# Side-chain swaps in a minibinder against RlpA

The target is RlpA, a bacterial endolytic transglycosylase that cuts the glycan strands of cell-wall peptidoglycan.

Target sequence: MRLILLTLLSLTLTACSTFGPGSSDEGLASYYGSRHHGKKTASGEPFNQYALTAAHRTLPFGSKVRVTNLRNNKSVVVRINDRGPHVRKRIIDLSFQAAKDLDMLHDGVAPVRLQPLN

The binder is a 91-residue miniprotein, starting from this sequence: DGVQFELDSDGKGNEKAVKKFLKKAKKLGFSEKVLKKAKKEIEKVLKKLKKEPDIDFTFVELRREKGKIYFTEYNFDKNNKLIERKKVRLD

This is the structural model for those sequences.
């Protein structure tokens, strides 16, 4: 039994935790408009645009995710409480507050990396 | 301090998107020299979109960063996976 082989296998298994192997999920983010404030999310929680929350298509509700804006390297941790985005070219819809903390309000859209935190 | 837009591999709306982008960049004070270079980079992106079957769309931005001007392209597949990021200084 070779220790090197077990070490490589162990690293592979660790990398498949939430998003899969240690690489981040990278794509375009947008954020909710103010008209969504107070409406029920898919989790049943009312959307609060001032909370650090987001919509994702598949991540479990309650998941904590570090979102990094690849344009400026600012990051924020959001909690997944909704399903979507429904726009094909987006991977995450952020709350207003999360988008503000990422300095992306003016642009409306930003390239991001998603890193689950468990 | 920037402008951004998307170019699609199917070509739909690309001409209008480029015109709108260049108009916005002029309003933000990017020089004609920079805009000419940005247009050359856009033509390269459009050619890449025609030639690379794995690229579904490209997100493009022209942005001032700490006194310098950059053209950045982000190439995505049909599943929204980032395939490539390329950043070029124009000034």
């Amino acid at each position: 039994m070779r220790l090197i082989l077990l070490t490589l296998l162990s690293l592979t298994l660790t990398a498949c935790s939430t998003f899969g192997p240690g690489s981040s999920d990278e794509g375009l983010a947008s954020y909710y408009g103010s008209r969504h404030h107070g409406k029920k999310t898919a989790s049943g929680e009312p959307f609060n645009q001032y909370a650090l929350t987001a919509a994702h298509r598949t991540l479990p509700f309650g998941s904590k995710v570090r979102v990094t804006n690849l344009r400026n390297n600012k990051s924020v941790v959001v909690r997944i409480n909704d399903r979507g985005p429904h726009v094909r070219k987006r991977i995450i819809d952020l709350s207003f507050q999360a988008a503000k903390d990422l300095d992306m309000l003016h642009d409306g859209v930003a390239p991001v990396r998603l890193q689950p935190l468990n | 301090d920037g402008v951004q837009f998307e170019l699609d591999s199917d070509g739909k709306g690309n001409e209008k998107a480029v015109k709108k982008f260049l108009k916005k960049a002029k309003k933000l004070g990017f020089s004609e020299k920079v805009l000419k270079k940005a247009k050359k980079e856009i033509e390269k992106v459009l050619k890449k979109l025609k030639k690379e079957p794995d690229i579904d769309f490209t997100f493009v931005e022209l942005r001032r960063e700490k006194g310098k001007i950059y053209f950045t392209e982000y190439n995505f597949d049909k599943n929204n996976k980032l395939i490539e990021r390329k950043k070029v200084r124009l000034d």

The site on RlpA includes strand residues Asp25 to Leu28, Ala110 and Pro111, helix residues His106 and Asp107, and loop residues Leu70, Arg71, Arg88 to Ile91 and Val109. The binder faces it with a β-sheet and a loop.

All structures and binding effects here, however plausible, are computed predictions and not measurements. Each variant is built on and compared with the reference, meaning the best design so far. Swaps are always in the binder.

## Asn80Ser

Predicted binding is stronger with Asn80Ser. In the binder's loop, Asn80 hydrogen-bonds to the backbone of target Arg88 and rests against Lys89 and Ile91. Serine gives up only the Ile91 contact, while neighboring binder Lys81 gains packing and a salt bridge with target Asp25. The smaller polar side chain may let the loop settle more comfortably. This variant becomes the reference.

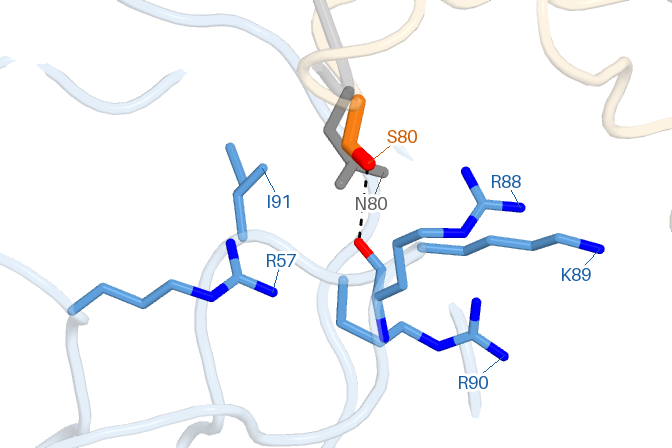
Asn80Ser near target Arg88, Lys89 and Ile91, with the old side chain gray, the new one orange and target residues blue. Only one of the repeated predictions is pictured each time, with dashes for its possible hydrogen bonds; the discussion ignores those that don't recur across predictions.

## Gln4Asn and Thr58Ser

Together, Gln4Asn and Thr58Ser are expected to enhance affinity. On the first strand, Gln4 hydrogen-bonds to target Arg71 and the backbones of Asp107 and Val109, whereas the shorter asparagine keeps only the Asp107 bond. Position 58, on the second strand, has no lasting target contact either way, and binder Lys81 stops packing against Asp25. These losses don't explain the gain, and neither swap can be credited alone. Both carry forward.

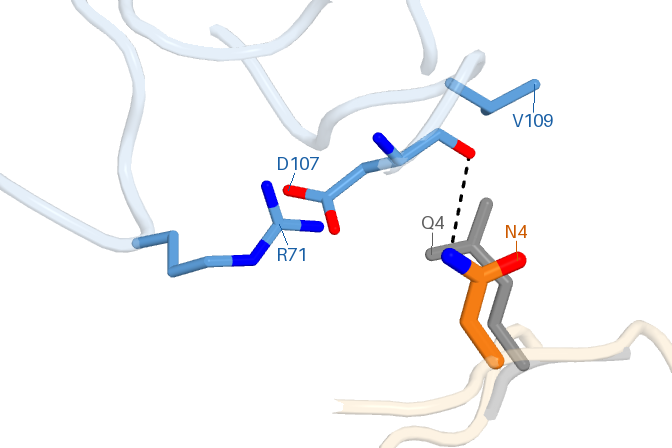
Gln4Asn beside target Arg71, Asp107 and Val109.

## Leu28Ala

Leu28Ala leaves predicted binding essentially unchanged. This is the binder's own Leu28, in its first helix, where neither leucine nor alanine makes a steady contact with RlpA. The reference keeps its leucine.

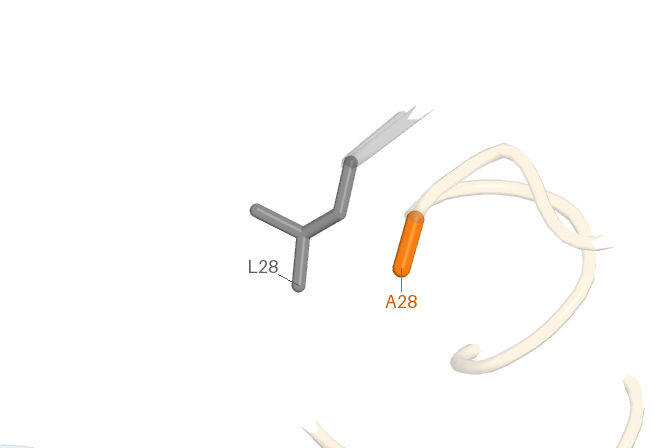
Leu28Ala in the binder, with no target residue close enough to draw.

## Phe57Gly and Phe76His

The variant with Phe57Gly and Phe76His is predicted to bind far more weakly, and it cannot be placed reliably on the target. In the reference, Phe57 on the second strand leans on target Lys89, and Phe76 on the third covers target Gly27 and Leu28. Glycine removes one ring and favors strands poorly, while histidine makes the other ring smaller and more polar. Either could cost nonpolar packing, and both are dropped.

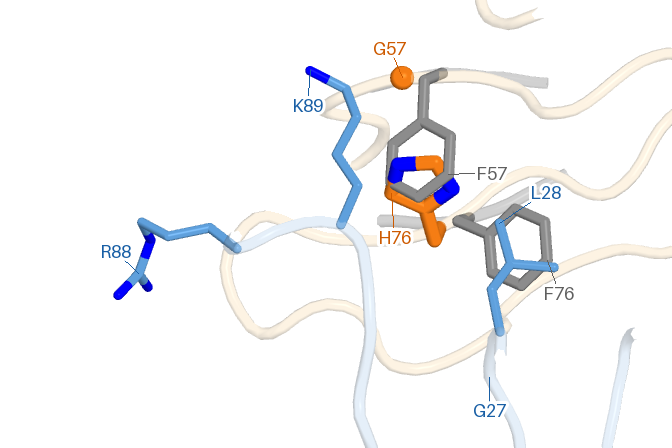
Phe57Gly and Phe76His with target Gly27, Leu28, Arg88 and Lys89.

## Tyr74Ile

Tyr74Ile is expected to reduce affinity. Both residues contact target Pro111 from the third strand, so the difference may lie in the quality of the fit. A flat aromatic face often stacks against proline better than a branched aliphatic group does. Tyr74 stays.

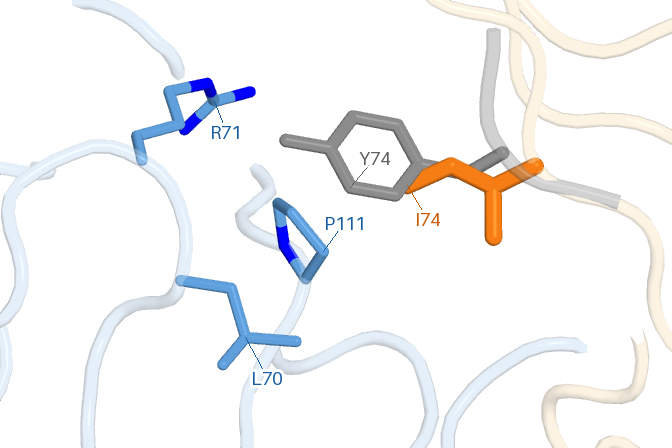
Tyr74Ile near target Leu70, Arg71 and Pro111.

## Glu61Lys and Leu82Glu

With Glu61Lys and Leu82Glu, predicted binding is much weaker, and no dependable complex emerges. Glu61, on the second strand, forms a salt bridge with target Arg71 in the reference. Loop residue Leu82 lies against target Glu26, and their backbones share a hydrogen bond. Each swap would bring like charges together, so repulsion at either spot is a reasonable guess. Neither is kept.

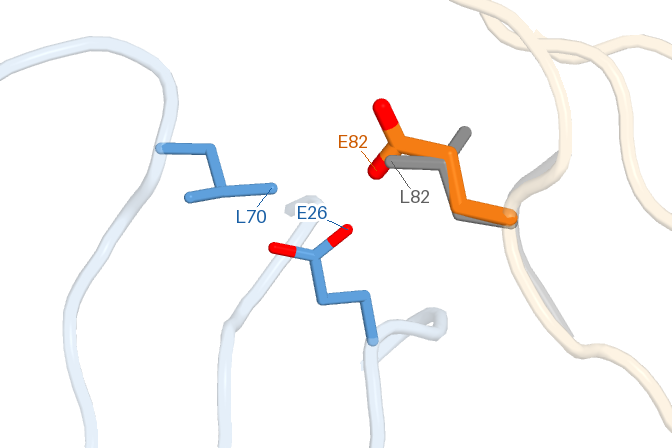
Leu82Glu near target Glu26 and Leu70, with the variant laid onto the earlier design's pose.

## Glu6Lys

Glu6Lys alone is expected to reduce affinity sharply. From the first strand, Glu6 makes salt bridges with target Lys89 and Arg90. Lysine loses both and lies against target Leu28 instead, while binder Lys81 regains its packing on Asp25. Replacing attraction with a like charge beside this basic loop probably outweighs those contacts, and Glu6 remains.

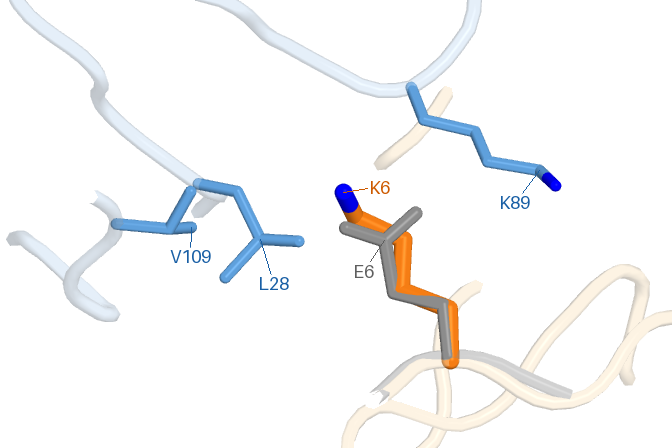
Glu6Lys near target Leu28, Lys89 and Val109, with the old binder laid onto the new pose.

## Asp56Glu and Phe59Pro

Predicted binding is far weaker for Asp56Glu plus Phe59Pro, with no trustworthy arrangement of the two proteins. Both sit on the second strand, where Asp56 pairs with target Arg88 and Phe59 packs against target Leu28 and Val109. Glutamate preserves the charge but extends its reach. Proline removes the aromatic ring and a backbone NH, which could disrupt the sheet. That makes it the likelier cause, though the pair cannot prove it. Both are discarded.

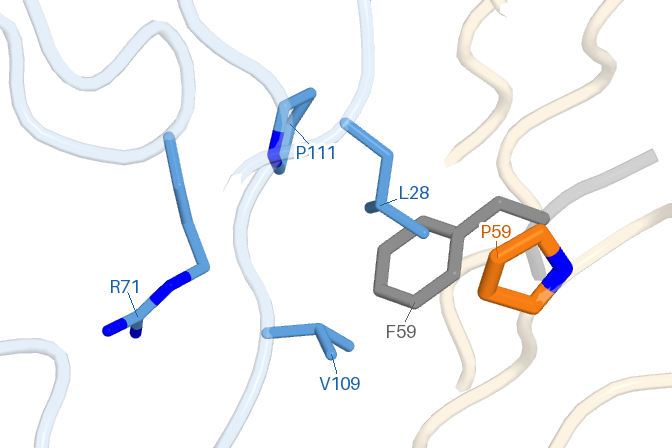
Phe59Pro with target Leu28, Arg71, Val109 and Pro111.

## Gly2Thr and Asp56Gln

Combining Gly2Thr with Asp56Gln gives a variant predicted to bind much more weakly. Position 2, on the first strand, goes from grazing target His106 to grazing Asp107. Neutral Gln56 only brushes target Arg88, where aspartate forms a salt bridge. Losing that charge pair is the more obvious explanation, but threonine may contribute by restricting the backbone. The reference stands.

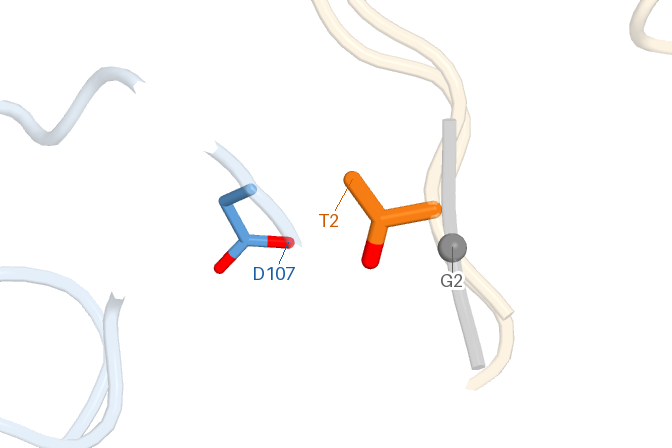
Gly2Thr beside target Asp107.

## Glu6Leu and Arg63Lys

A large reduction in affinity is expected from Glu6Leu with Arg63Lys, and the binding geometry is uncertain. Leucine cannot replace the Glu6 salt bridges to target Lys89 and Arg90. Arg63, on the second strand, pairs with target Asp107 and lies against Arg71 despite their like charges. Lysine keeps the charge but lacks the flat guanidinium group that lets arginines stack. The result fits a need for acid at position 6 without isolating it, and neither swap is adopted.

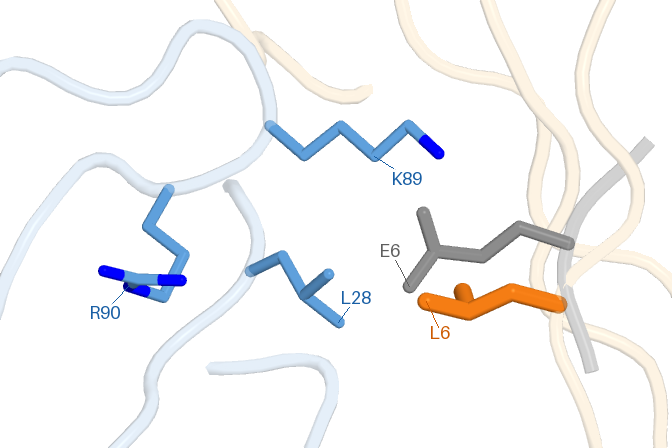
Glu6Leu near target Leu28, Lys89 and Arg90.

## Phe59Tyr and Leu82Tyr

Phe59Tyr with Leu82Tyr makes predicted binding much weaker. Tyr59 keeps the packing against target Leu28 and Val109 and adds hydrogen bonds to Arg71 and the Val109 backbone. Tyr82 retains both the packing and the backbone bond that leucine has with target Glu26. The contacts alone don't account for the drop, and the pair is set aside.

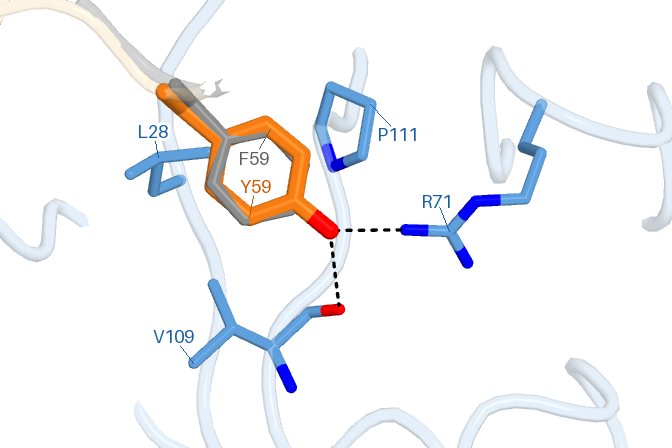
Phe59Tyr among target Leu28, Arg71, Val109 and Pro111.

## Phe59Tyr and Glu61Asn

Paired with Glu61Asn, Phe59Tyr gives a variant predicted to bind more tightly. Tyr59 packs against target Leu28, Val109 and now Pro111, and it hydrogen-bonds to the Val109 backbone. Asn61 gives up the salt bridge to target Arg71 and has no persistent target contact, and binder Asp8 loses a salt bridge to Arg88.

Tyrosine plausibly suits this nonpolar patch with a polar edge, although it is not tested alone. The previous variant's drop may therefore reflect bulky Tyr82, or a poorer fit of Tyr59 alongside Glu61. Tyr59 and Asn61 both enter the reference.

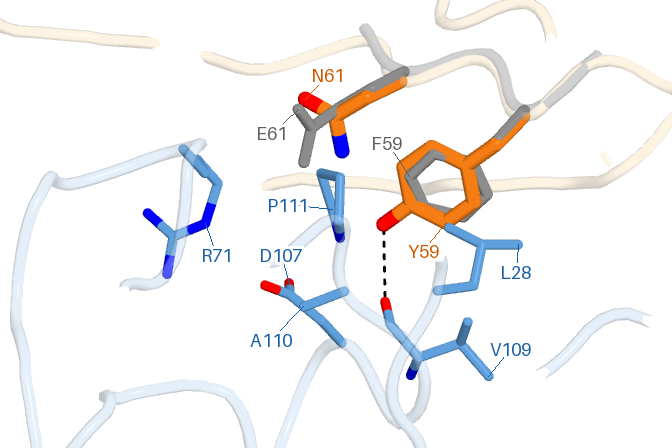
Phe59Tyr and Glu61Asn with target Leu28, Arg71, Val109 and Pro111.

## Asp8Leu and Tyr59Gln

Asp8Leu and Tyr59Gln together are expected to reduce affinity greatly, leaving no convincing bound structure. Leucine removes the charge with which Asp8, on the first strand, pairs with target Lys89. Glutamine removes the ring covering target Leu28, Val109 and Pro111. Either loss could matter, and both swaps are dropped.

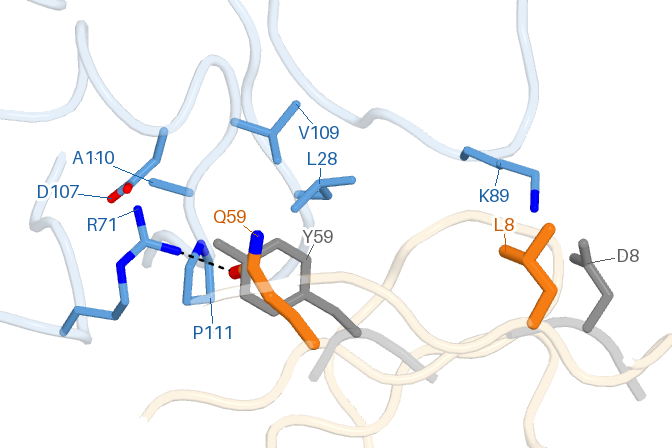
Asp8Leu and Tyr59Gln near target Leu28, Lys89, Val109 and Pro111.

## Phe76Val

The Phe76Val variant is predicted to bind far more weakly. Valine still touches target Leu28 but no longer reaches Gly27. Binder Glu6, Tyr59 and Ser80 also lose packing against target Leu28, Pro111 and Lys89, respectively, though binder Arg85 gains a contact with Leu70. Glycine leaves the target backbone exposed, and a broad nonpolar ring probably covers it better and helps seat the whole sheet. Phe76 is retained.

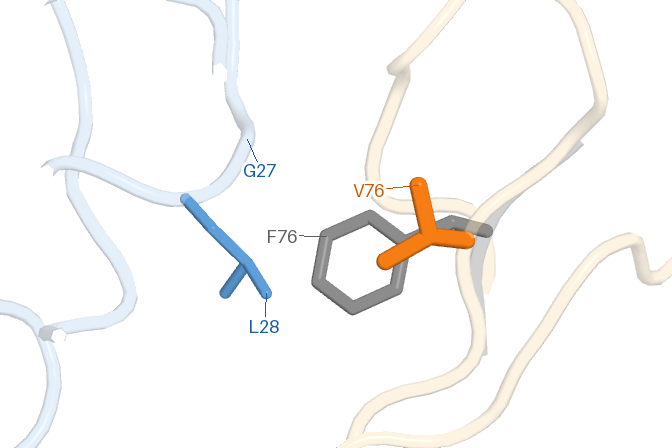
Phe76Val opposite target Gly27 and Leu28.

## Phe57Tyr and Tyr59Leu

Predicted binding is weaker with Phe57Tyr and Tyr59Leu. Tyr57 contacts target Leu28 and Lys89 just as phenylalanine does. Leu59 still touches target Leu28 and Pro111 but loses both the packing and the hydrogen bond at Val109.

Elsewhere, binder Asn4 shifts its backbone partner from Asp107 to Val109, and Ser80 lets go of Arg88 and Lys89. Binder Asp8 regains its Arg88 salt bridge, and Leu82 gains a backbone bond to Glu26. With so much moving, the cause is hard to assign. The reference is unchanged.

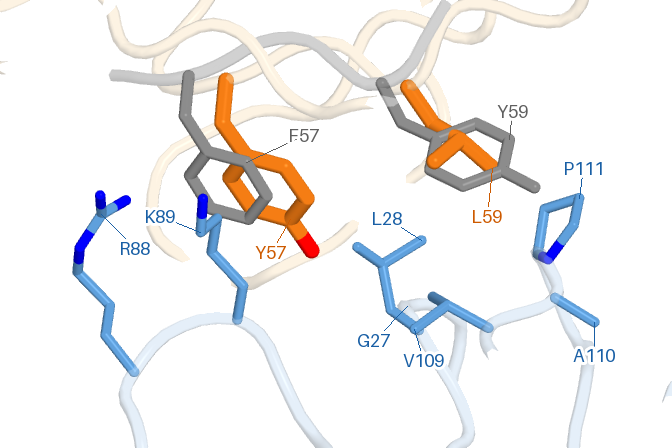
Phe57Tyr and Tyr59Leu with target Leu28, Lys89, Val109 and Pro111.

## Tyr59Gln

On its own, Tyr59Gln is expected to reduce affinity substantially. Glutamine keeps the target Leu28 contact and the Val109 backbone bond, and adds a hydrogen bond to Arg71, but it stops packing on Val109 and Pro111. Binder Asn61 replaces Arg63 against Arg71, and Asp8 again pairs with Arg88. Hydrogen bonds apparently cannot make up for the ring's nonpolar surface, so Tyr59 stays.

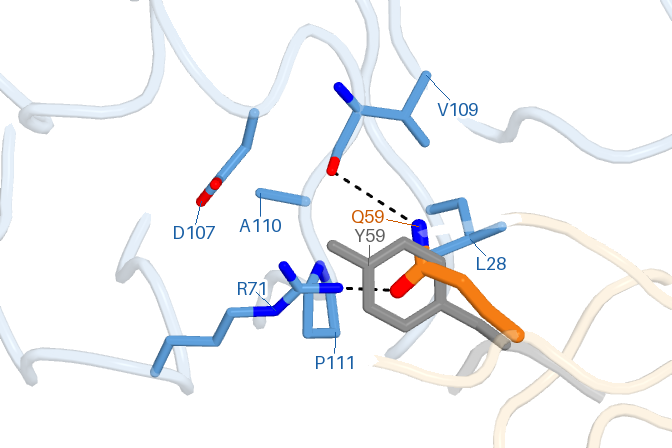
Tyr59Gln near target Leu28, Arg71, Val109 and Pro111.

## Phe57Glu and Tyr74Phe

Phe57Glu with Tyr74Phe is predicted to bind much more weakly, and its position on the target is unresolved. Glutamate might seem a match for target Lys89, but it removes a ring that packs against that residue and target Leu28. Phe74 keeps the ring that faces Pro111 and loses only a hydroxyl. Position 57 is thus the stronger suspect, though untested alone. Neither swap carries forward.

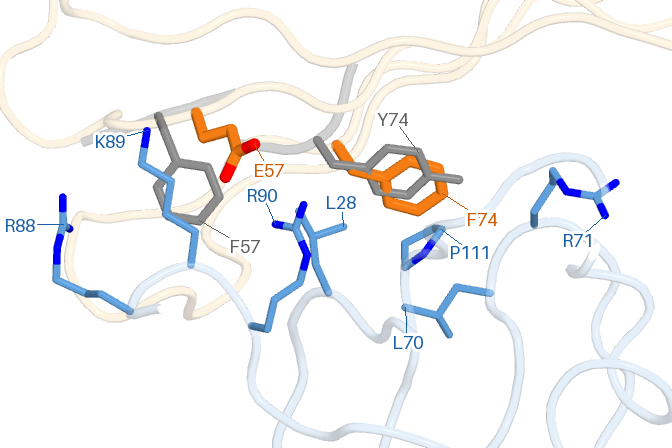
Phe57Glu and Tyr74Phe with target Leu28, Lys89 and Pro111.

## Tyr59Leu

Tyr59Leu by itself makes predicted binding weaker. Leucine only skims target Leu28, Val109 and Pro111 and cannot form the backbone hydrogen bond, and binder Glu6 loses its Leu28 contact. The penalty is smaller than for glutamine, suggesting that nonpolar character helps but a ring fills the space better. This swap could also explain the decline seen alongside Phe57Tyr. The reference keeps Tyr59.

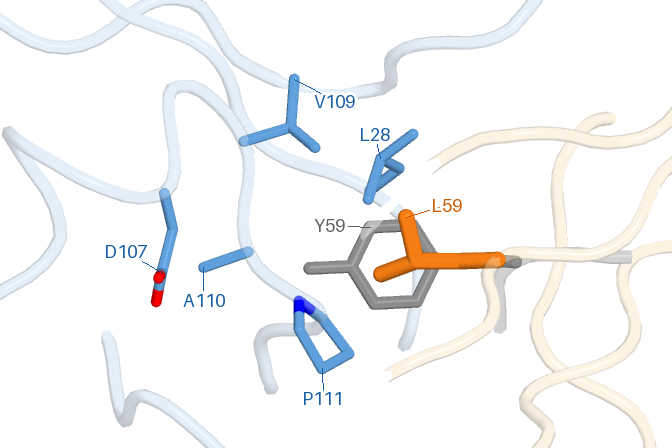
Tyr59Leu near target Leu28, Val109 and Pro111.

## Asn4Arg

Asn4Arg is expected to reduce affinity by a wide margin. Arginine keeps the hydrogen bond to the backbone of target Asp107 and adds packing against that residue, so the contacts offer no clear reason. A long cation may be unwelcome in a region that already holds target Arg71 and binder Arg63. Asn4 remains.

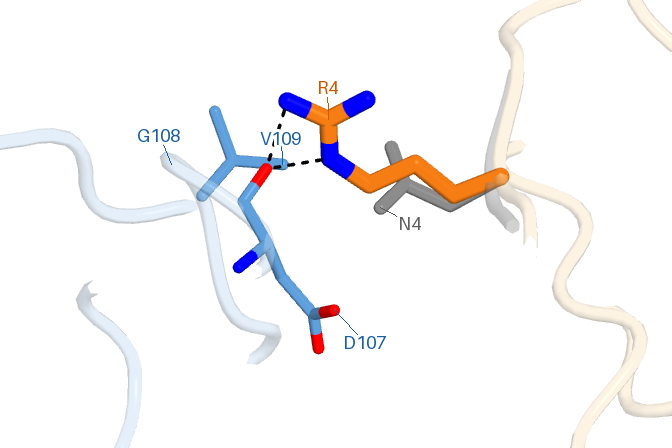
Asn4Arg near target Asp107, Gly108 and Val109, with the old binder laid onto the new pose.

## The combined swaps

The best design overall carries Gln4Asn, Thr58Ser, Phe59Tyr, Glu61Asn and Asn80Ser. It is predicted to bind far more tightly than the starting design, with a confidently modelled interface.

Final sequence: DGVNFELDSDGKGNEKAVKKFLKKAKKLGFSEKVLKKAKKEIEKVLKKLKKEPDIDFSYVNLRREKGKIYFTEYNFDKNSKLIERKKVRLD

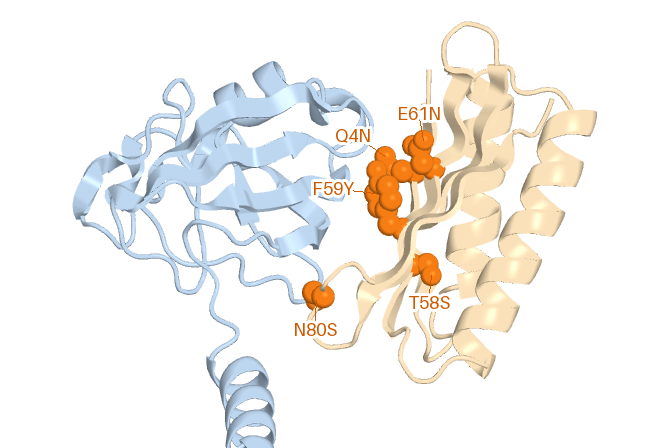
The whole final complex, with the target pale blue, the binder pale orange and side chains that differ from the start as orange spheres.

## What RlpA wants from a binder

The predictions favor aromatic rings over the patch formed by target Gly27, Leu28, Val109 and Pro111. Single swaps support binder Tyr59, Tyr74 and Phe76, while the case for Phe57 rests on paired swaps. Tyr59 also reaches the Val109 backbone, but that bond without the ring is not enough.

They also favor acids facing target Arg88, Lys89 and Arg90, most clearly binder Glu6, with less direct evidence for Asp56 and Asp8. Compact, neutral polar residues suit the edges, with Asn4 and Ser80 bonding to the target backbone. The best design also keeps Arg63 against target Asp107, Lys81 against Asp25 and Leu82 along Glu26, while the salt bridge from position 61 to Arg71 appears dispensable.

On these predictions, avoid shrinking the central rings, putting positive charge at positions 4 or 6, or removing the acids. Proline in the second strand, lysine at 61 or 63, and glutamate or tyrosine at 82 are also suspect, although each appears only in combination.